User: The target is an N-acetyltransferase from Hymenobacter: MASFVEHQHPQHFRISTDPGQLDVAAIHRYLSQDSYWALNIPRETVERALAHSLNFGLYAPDGRLAGFARIVSDYATFAWLCDVFVLPEFRGQGLSKWLMECVFAHPDLQGLRRKMLATLDAHGLYTQFGFVPLPTPERFLEVRLPNPYGAPTAN

The starting binder is a nanobody, numbered sequentially along its chain: QVQLQESGGGLVQAGGSLRLSCAASEHISSRTNRGWFRQAPGKEREFVAAITSLGYLTYYADSVKGRFTISRDNAKRTQYLQMSSLKPEDTAVYYCAAVSINYDILKAEDYDYWGQGTQVTVSS

Predicted complex (target, then binder):
Amino acid sequence: MASFVEHQHPQHFRISTDPGQLDVAAIHRYLSQDSYWALNIPRETVERALAHSLNFGLYAPDGRLAGFARIVSDYATFAWLCDVFVLPEFRGQGLSKWLMECVFAHPDLQGLRRKMLATLDAHGLYTQFGFVPLPTPERFLEVRLPNPYGAPTAN
Amino acid sequence: QVQLQESGGGLVQAGGSLRLSCAASEHISSRTNRGWFRQAPGKEREFVAAITSLGYLTYYADSVKGRFTISRDNAKRTQYLQMSSLKPEDTAVYYCAAVSINYDILKAEDYDYWGQGTQVTVSS
């Protein structure tokens, strides 16, 4: 069995975990220029992150990247879901829900003790998949590198 | 208390069609994937079809692909199995089942809720 997962949507969108299909330039452009969480991220940082992650590319019928999800996991106990997006021109068609169903259905992500993410404004999407606010957030600690990419701190 | 209830089984000639239904109680979360399994006399229970909680992904055993269609209606808490081009080899008791989206949709042992089964008999 191939280790890569492929899904076809009735409107000819595709989801694939095959790293050979990733549009790294498009992923980098969105993260660095449009995301609120990764402004100015360097291309080489994105490439390194992709190399150590399970990546879900969502492709439009013409082959362009339409969306993306990145999963950091040991495939046994834990997964961190990050860099989930659908490009603006493809929103409003249920593609984020489809992408999340594909993530949850992935054979290597079954049986994990915990899946986690952080979101500013997409709580309504993720609660449909059982995500809840942390019941004891004070048990989670971080060391944060302030402004690692030199992004503006205004507004 | 009964959580899943199948209906629609019966006797049908080879080449015919049947539609199975399975009603879920309100106590079964909407965040469940739904499956159909079957067990023929003298054989182990086998996977037939499954559908994800929002319905975007469907899975079929190779033996039924192209002939069976799984669907669900979340407003009615009901799942369906449309069976066509039936063969004598499809004769079995068919079970509907539900599992949390956090578990493997293809593994029978992961499924938390099971119906009592409905007999489908396909005559030559």

Where does it sit?

Reply: Its CDR2 lies against the target helix bearing Lys97, Trp98 and Glu101. CDR3 reaches target Phe104 and Gln110, and CDR1 rests on target Gln128, Phe129 and Gly130. All structures and binding changes here are computed predictions, unconfirmed by measurement.

User: What does the first step, Y56H+N102F, do?

Reply: In CDR2, Tyr56 packs against target Lys97, Trp98 and Glu101, and its backbone hydrogen-bonds to Glu101. Asn102 in CDR3 grazes target Phe104, Gln110, Gly111 and Lys115. Predicted binding is sharply reduced, with no reliable pose. Histidine may cover the helix less well, or phenylalanine may crowd CDR3.

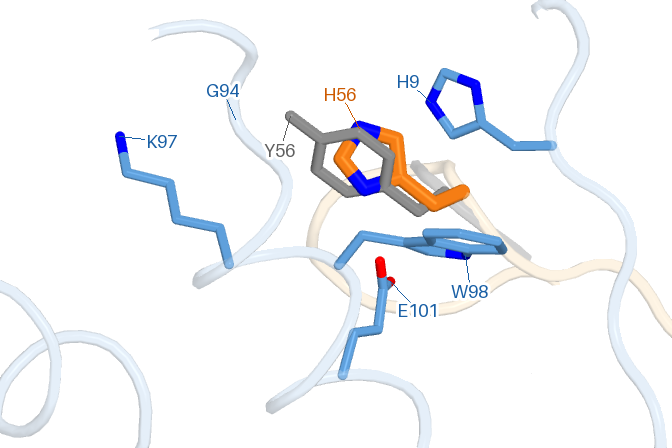
Y56H near target Lys97, Trp98 and Glu101, with the old side chain gray, the new one orange and target residues blue. The close-ups each come from a single predicted structure, whose polar contacts are dashed; some don't hold up in repeat predictions, and the text doesn't count them.

User: And I101P+I105R, both in CDR3?

Reply: Binder Ile101 rests on target Phe104 and Phe129, while Ile105 has no steady contact. The variant ranks far lower and cannot be placed confidently. Proline could distort the loop and withdraw a hydrophobic contact, though arginine may contribute.

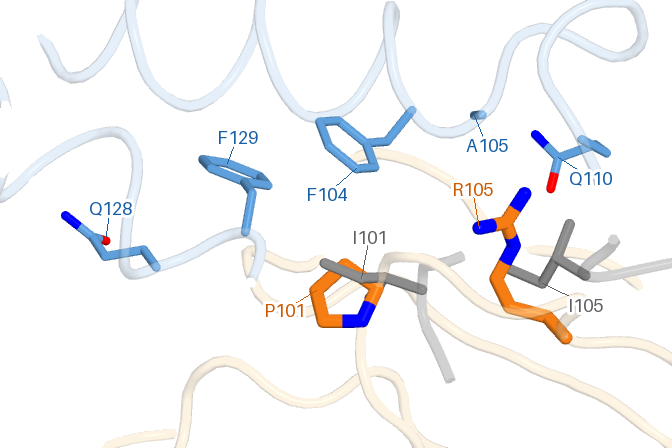
I101P+I105R near target Phe104, Ala105, Gln110 and Phe129.

User: What about L54I+Y59W?

Reply: Leu54 in CDR2 packs against target Lys97, Glu101 and Phe129, with a backbone hydrogen bond to Glu101. Tyr59 only brushes target His7 and Ala105. This is expected to be a much weaker binder, without a dependable pose. Isoleucine branches nearer the backbone and may fit poorly, or tryptophan may be too large.

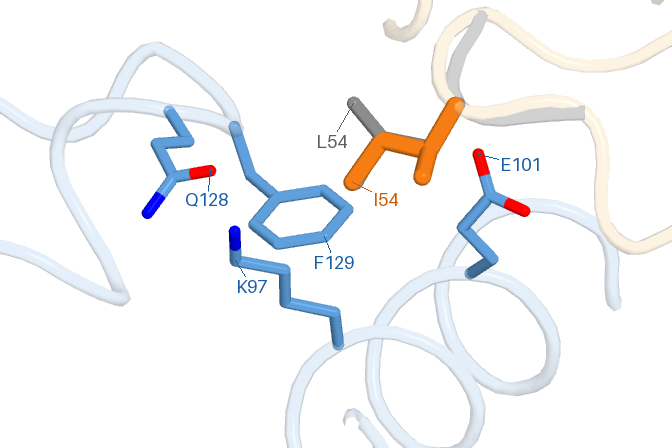
L54I near target Lys97, Glu101 and Phe129.

User: How does L54G+Y56F fare?

Reply: Leu54 and Tyr56 both lie over target Lys97 and Glu101. The pair is predicted to be strongly deleterious, and no clear pose emerges. Glycine removes a whole packing side chain while phenylalanine removes only a hydroxyl, making L54G the likelier cause.

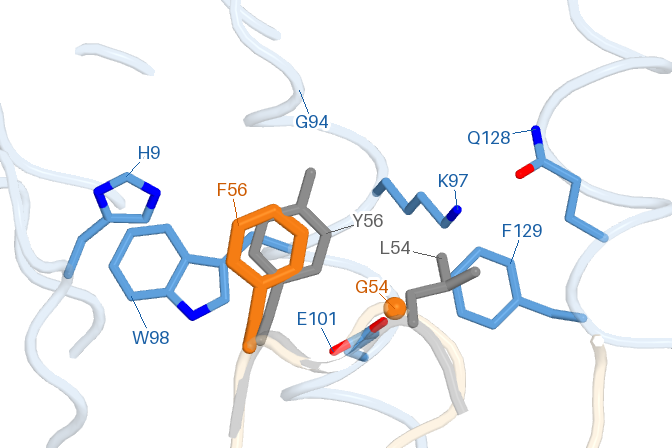
L54G+Y56F near target Lys97, Trp98, Glu101 and Phe129.

User: And T52I+Y56T?

Reply: Thr52 in CDR2 hydrogen-bonds to target Glu101, and Tyr56 covers the helix alongside. Predicted binding is greatly reduced, with the placement uncertain. Isoleucine has no hydroxyl for the carboxylate and threonine has no ring for packing, so either could matter.

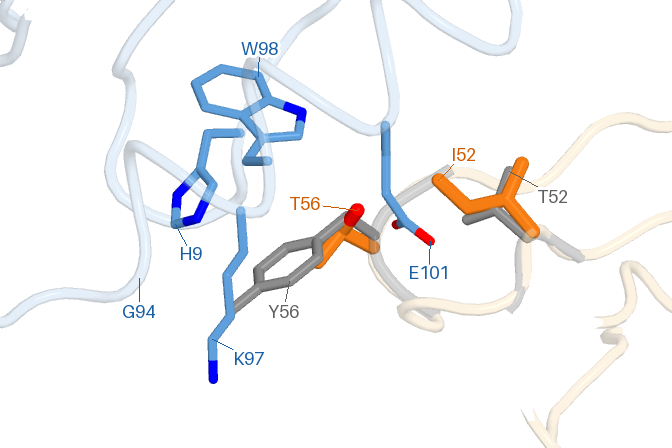
T52I+Y56T, overlaid on the earlier pose, near target Lys97, Trp98 and Glu101.

User: What if the mutations are paired as T52I+L54I?

Reply: Both original residues hydrogen-bond to target Glu101, Thr52 and Leu54 alike. The design ranks much lower and lacks a credible pose. Losing the hydroxyl while reshaping the nearby packing plausibly unsettles CDR2.

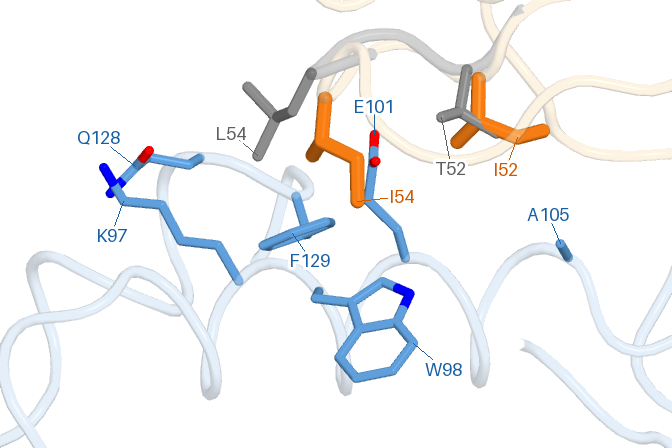
T52I+L54I, overlaid on the earlier pose, near target Lys97, Glu101 and Phe129.

User: What happens with S53Y+D104N?

Reply: Ser53 in CDR2 bonds to target Glu101 through both backbone and side chain. Asp104 in CDR3 packs against target Gln110 and gives it a backbone hydrogen bond. Predicted binding is improved, and this becomes the current lead. Tyr53 keeps only the backbone bond, and Asn104 keeps both contacts. Binder Arg31 gains hydrogen bonds to the backbone of target Thr127 and Gln128, and Tyr56 reaches target His9. The gain may come from better overall seating, though neither mutation is isolated.

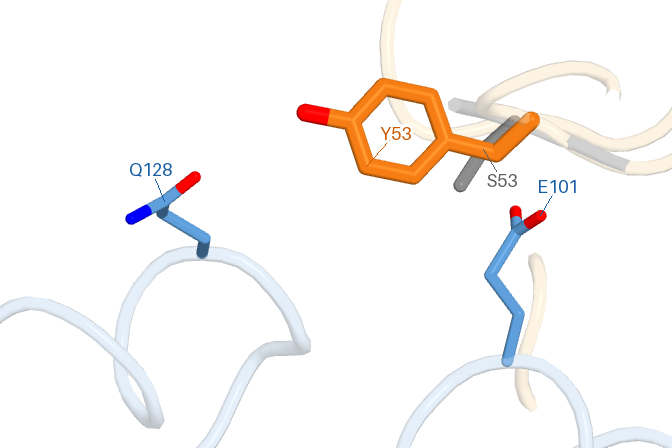
S53Y near target Glu101 and Gln128.

User: And Y56F+Y103Q on that lead?

Reply: Tyr56 now touches target His9, Trp98 and Glu101, while Tyr103 in CDR3 skims target Gln110. The variant is expected to be a stronger binder and takes over as the current lead. Phe56 holds those contacts and adds target Lys97, while Gln103 stays marginal. The hydroxyl at 56 appears dispensable, which supports suspecting L54G earlier, but the credit here may be shared.

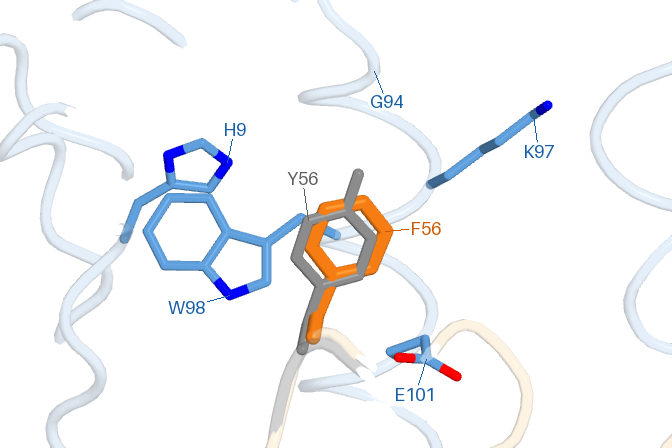
Y56F near target His9, Lys97, Trp98 and Glu101.

User: What about T52N+L57F?

Reply: Thr52 bonds to target Glu101, and Leu57, also in CDR2, sits against target His7 and Cys102. These mutations are predicted to be highly deleterious, leaving no trustworthy pose. Asparagine can donate a hydrogen bond but perhaps at the wrong reach, and phenylalanine may overfill the space.

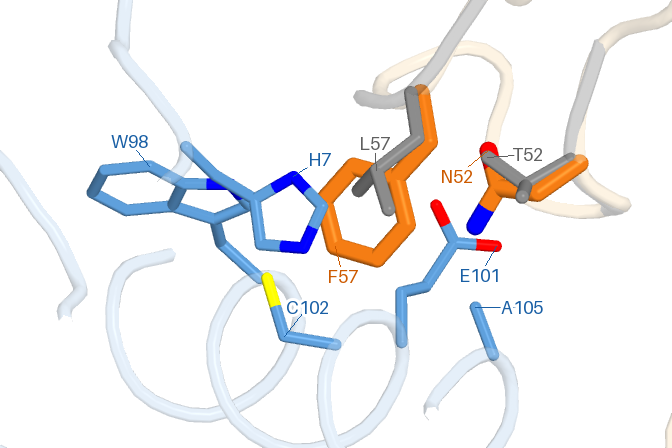
T52N+L57F, overlaid on the earlier pose, near target His7, Glu101 and Cys102.

User: How about L54F+Y59R?

Reply: Leu54 spans target Lys97, Glu101 and Phe129, and Tyr59 grazes target Ala105. The result ranks far below the current lead, with no settled pose. A rigid ring may not fit where leucine does, although the new charge could also interfere.

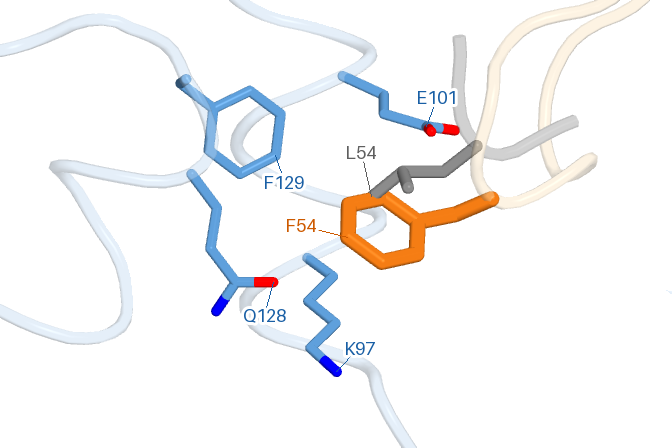
L54F near target Lys97, Glu101 and Phe129.

User: And L54V+I101F?

Reply: Binder Leu54 and Ile101 both touch target Phe129, with Leu54 also reaching Lys97 and Ile101 reaching Phe104. Predicted binding is reduced by a wide margin. Val54 loses Lys97, while Phe101 keeps both aromatic partners. Binder Arg31 leaves target Phe129 and Gly130, and Asn102 loses a hydrogen bond that the current lead makes to target Lys115. Shrinking one side chain and enlarging the other may shift the binder.

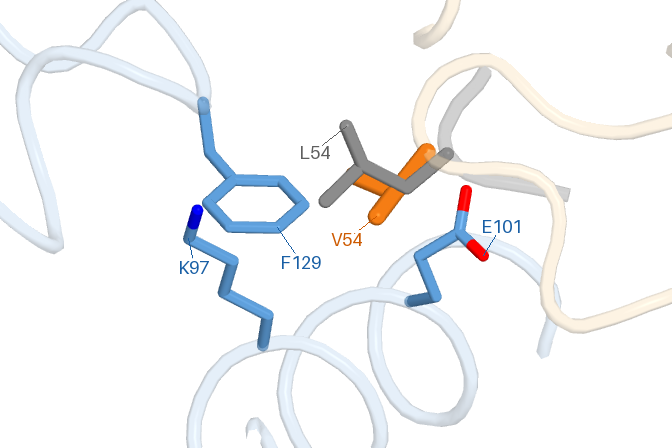
L54V near target Lys97, Glu101 and Phe129.

User: What does F56W+N104D do?

Reply: Phe56 fits against target His9, Lys97, Trp98 and Glu101, and Asn104 holds target Gln110. A much weaker binder is expected, and its position is unresolved. The starting design docks with Asp104, so tryptophan's bulk is the likelier problem.

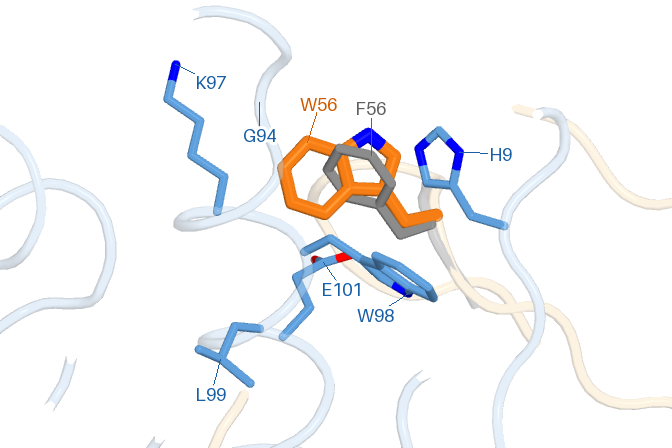
F56W, overlaid on the earlier pose, near target His9, Lys97, Trp98 and Glu101.

User: And G55R+N102D?

Reply: Gly55 in CDR2 lightly touches target Glu101, and Asn102 bonds to target Lys115. The variant ranks much lower, with no convincing pose. Both new charges look complementary, so charge pairing alone does not explain this. The CDR2 turn may need glycine's flexibility.

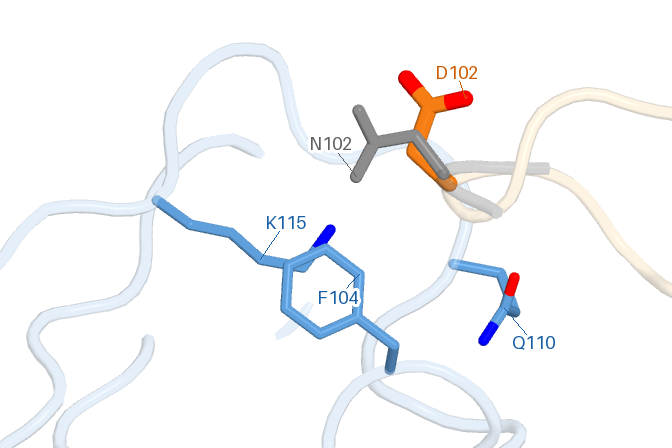
N102D, overlaid on the earlier pose, near target Phe104, Gln110 and Lys115.

User: What about Y53S+I101L?

Reply: Tyr53 makes a backbone bond to target Glu101, and binder Ile101 lies on target Phe104 and Phe129. Predicted binding is reduced. Ser53 recovers its side-chain bond, Thr52 adds packing on Glu101, and Leu101 keeps both partners, but Arg31 slips off target Phe129 and Gly130. The extra hydrogen bond apparently cannot offset altered packing.

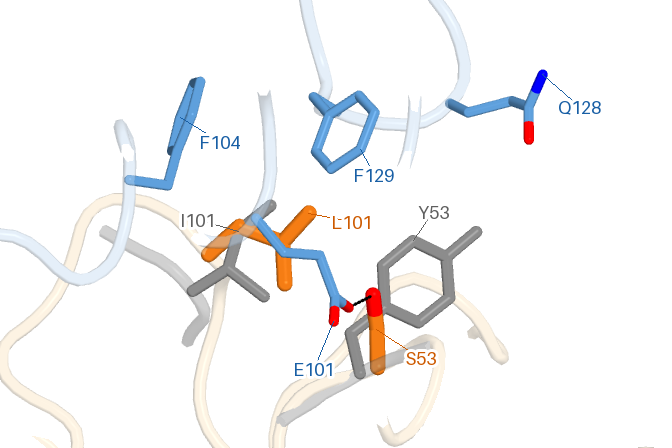
Y53S+I101L near target Glu101, Phe104, Gln128 and Phe129.

User: How does R31N+N104G fare?

Reply: Arg31 in CDR1 bonds to the backbone of target Thr127 and lies across Gln128, Phe129 and Gly130. Asn104 packs on and bonds to target Gln110. The pair is predicted to be beneficial and becomes the current lead. Asn31 bonds to the Gln128 backbone, and Gly104 keeps only its backbone bond. Binder Asn102 gains a backbone-to-backbone bond with target Gly111, and Ile105 meets target Ala105. Smaller side chains may let CDR3 settle closer.

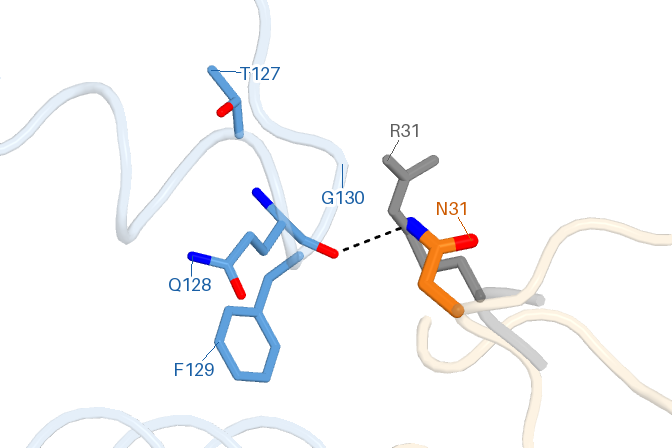
R31N near target Thr127, Gln128, Phe129 and Gly130.

User: And L54Y+N102G?

Reply: Leu54 contacts target Lys97, Glu101 and Phe129, while Asn102 bonds to target Gly111 and Lys115. Predicted binding is greatly reduced. Tyr54 retains leucine's contacts, but Gly102 loses both bonds. Binder Gly55 and Gly104 lose backbone bonds to target Glu101 and Gln110, respectively, and Ile101 leaves target Phe104. Asn102 may brace CDR3, though tyrosine could also displace the binder.

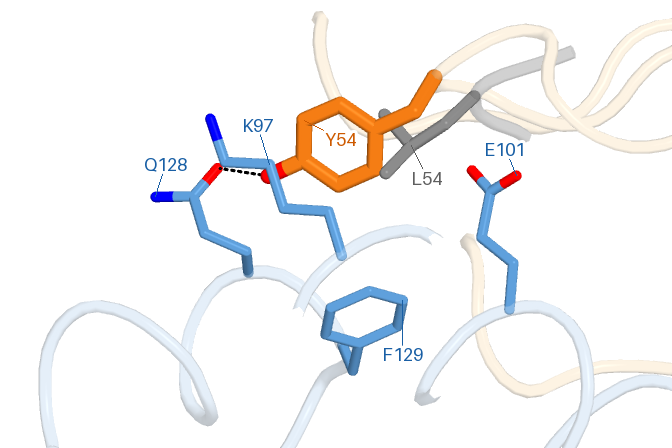
L54Y near target Lys97, Glu101 and Phe129.

User: What about L57Y+G104R?

Reply: Leu57 touches target His7 and Cys102, and Gly104 bonds to target Gln110. This design ranks far lower. Tyr57 adds packing on target Glu101 and Ala105 and a hydrogen bond to Trp98. Arg104 packs on Gln110, but the backbone bond passes to binder Ile105, which leaves Ala105. Phe56 also loses target Lys97. The added bulk may push both loops out of position despite the new contacts.

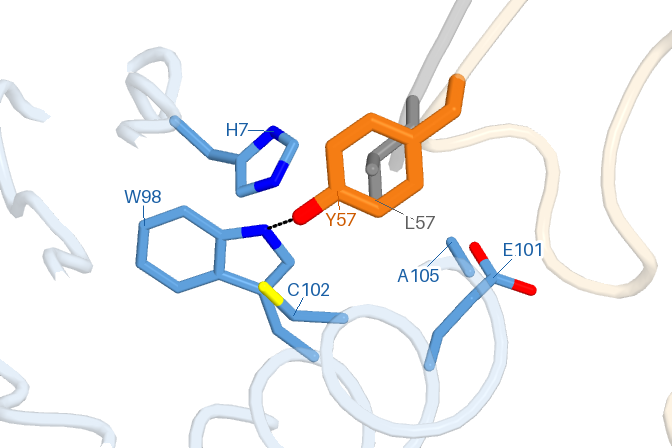
L57Y near target His7, Trp98, Glu101, Cys102 and Ala105.

User: Which design comes out best overall?

Reply: The one carrying R31N+S53Y+Y56F+Y103Q+D104G. It ranks far higher than the start in predicted binding, with moderate confidence in its interface: QVQLQESGGGLVQAGGSLRLSCAASEHISSNTNRGWFRQAPGKEREFVAAITYLGFLTYYADSVKGRFTISRDNAKRTQYLQMSSLKPEDTAVYYCAAVSINQGILKAEDYDYWGQGTQVTVSS

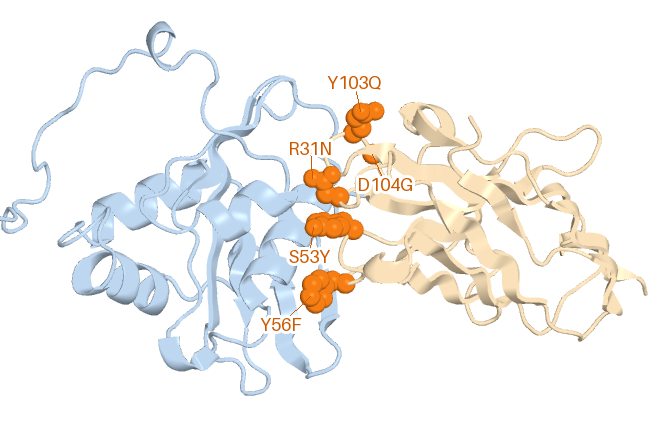
The final complex, with the target pale blue, the binder pale orange and side chains that differ from the start as orange spheres.

User: So what does this target want from a binder?

Reply: The predictions favor a CDR2 wrapped around target Glu101, with hydrogen bonds from the Thr52 hydroxyl and the backbone of Leu54, Gly55 and Phe56. Closely fitted packing surrounds it: Tyr53 and Leu54 on target Phe129, Phe56 between target His9, Lys97 and Trp98, and Leu57 on target His7 and Cys102.

In CDR3, they favor hydrophobic Ile101 against target Phe104 and Phe129, polar Asn102 bonding to target Gly111 and Lys115, a small residue at 104 whose backbone reaches target Gln110, and Ile105 on target Ala105. In CDR1, a short polar Asn31 suffices to reach the target Gln128 backbone.

They disfavor replacing binder Thr52, Leu54, Gly55, Ile101 or Asn102, putting histidine, threonine or tryptophan at 56, and enlarging 57 or 104. Since every step pairs two mutations, these preferences for individual positions remain inferences.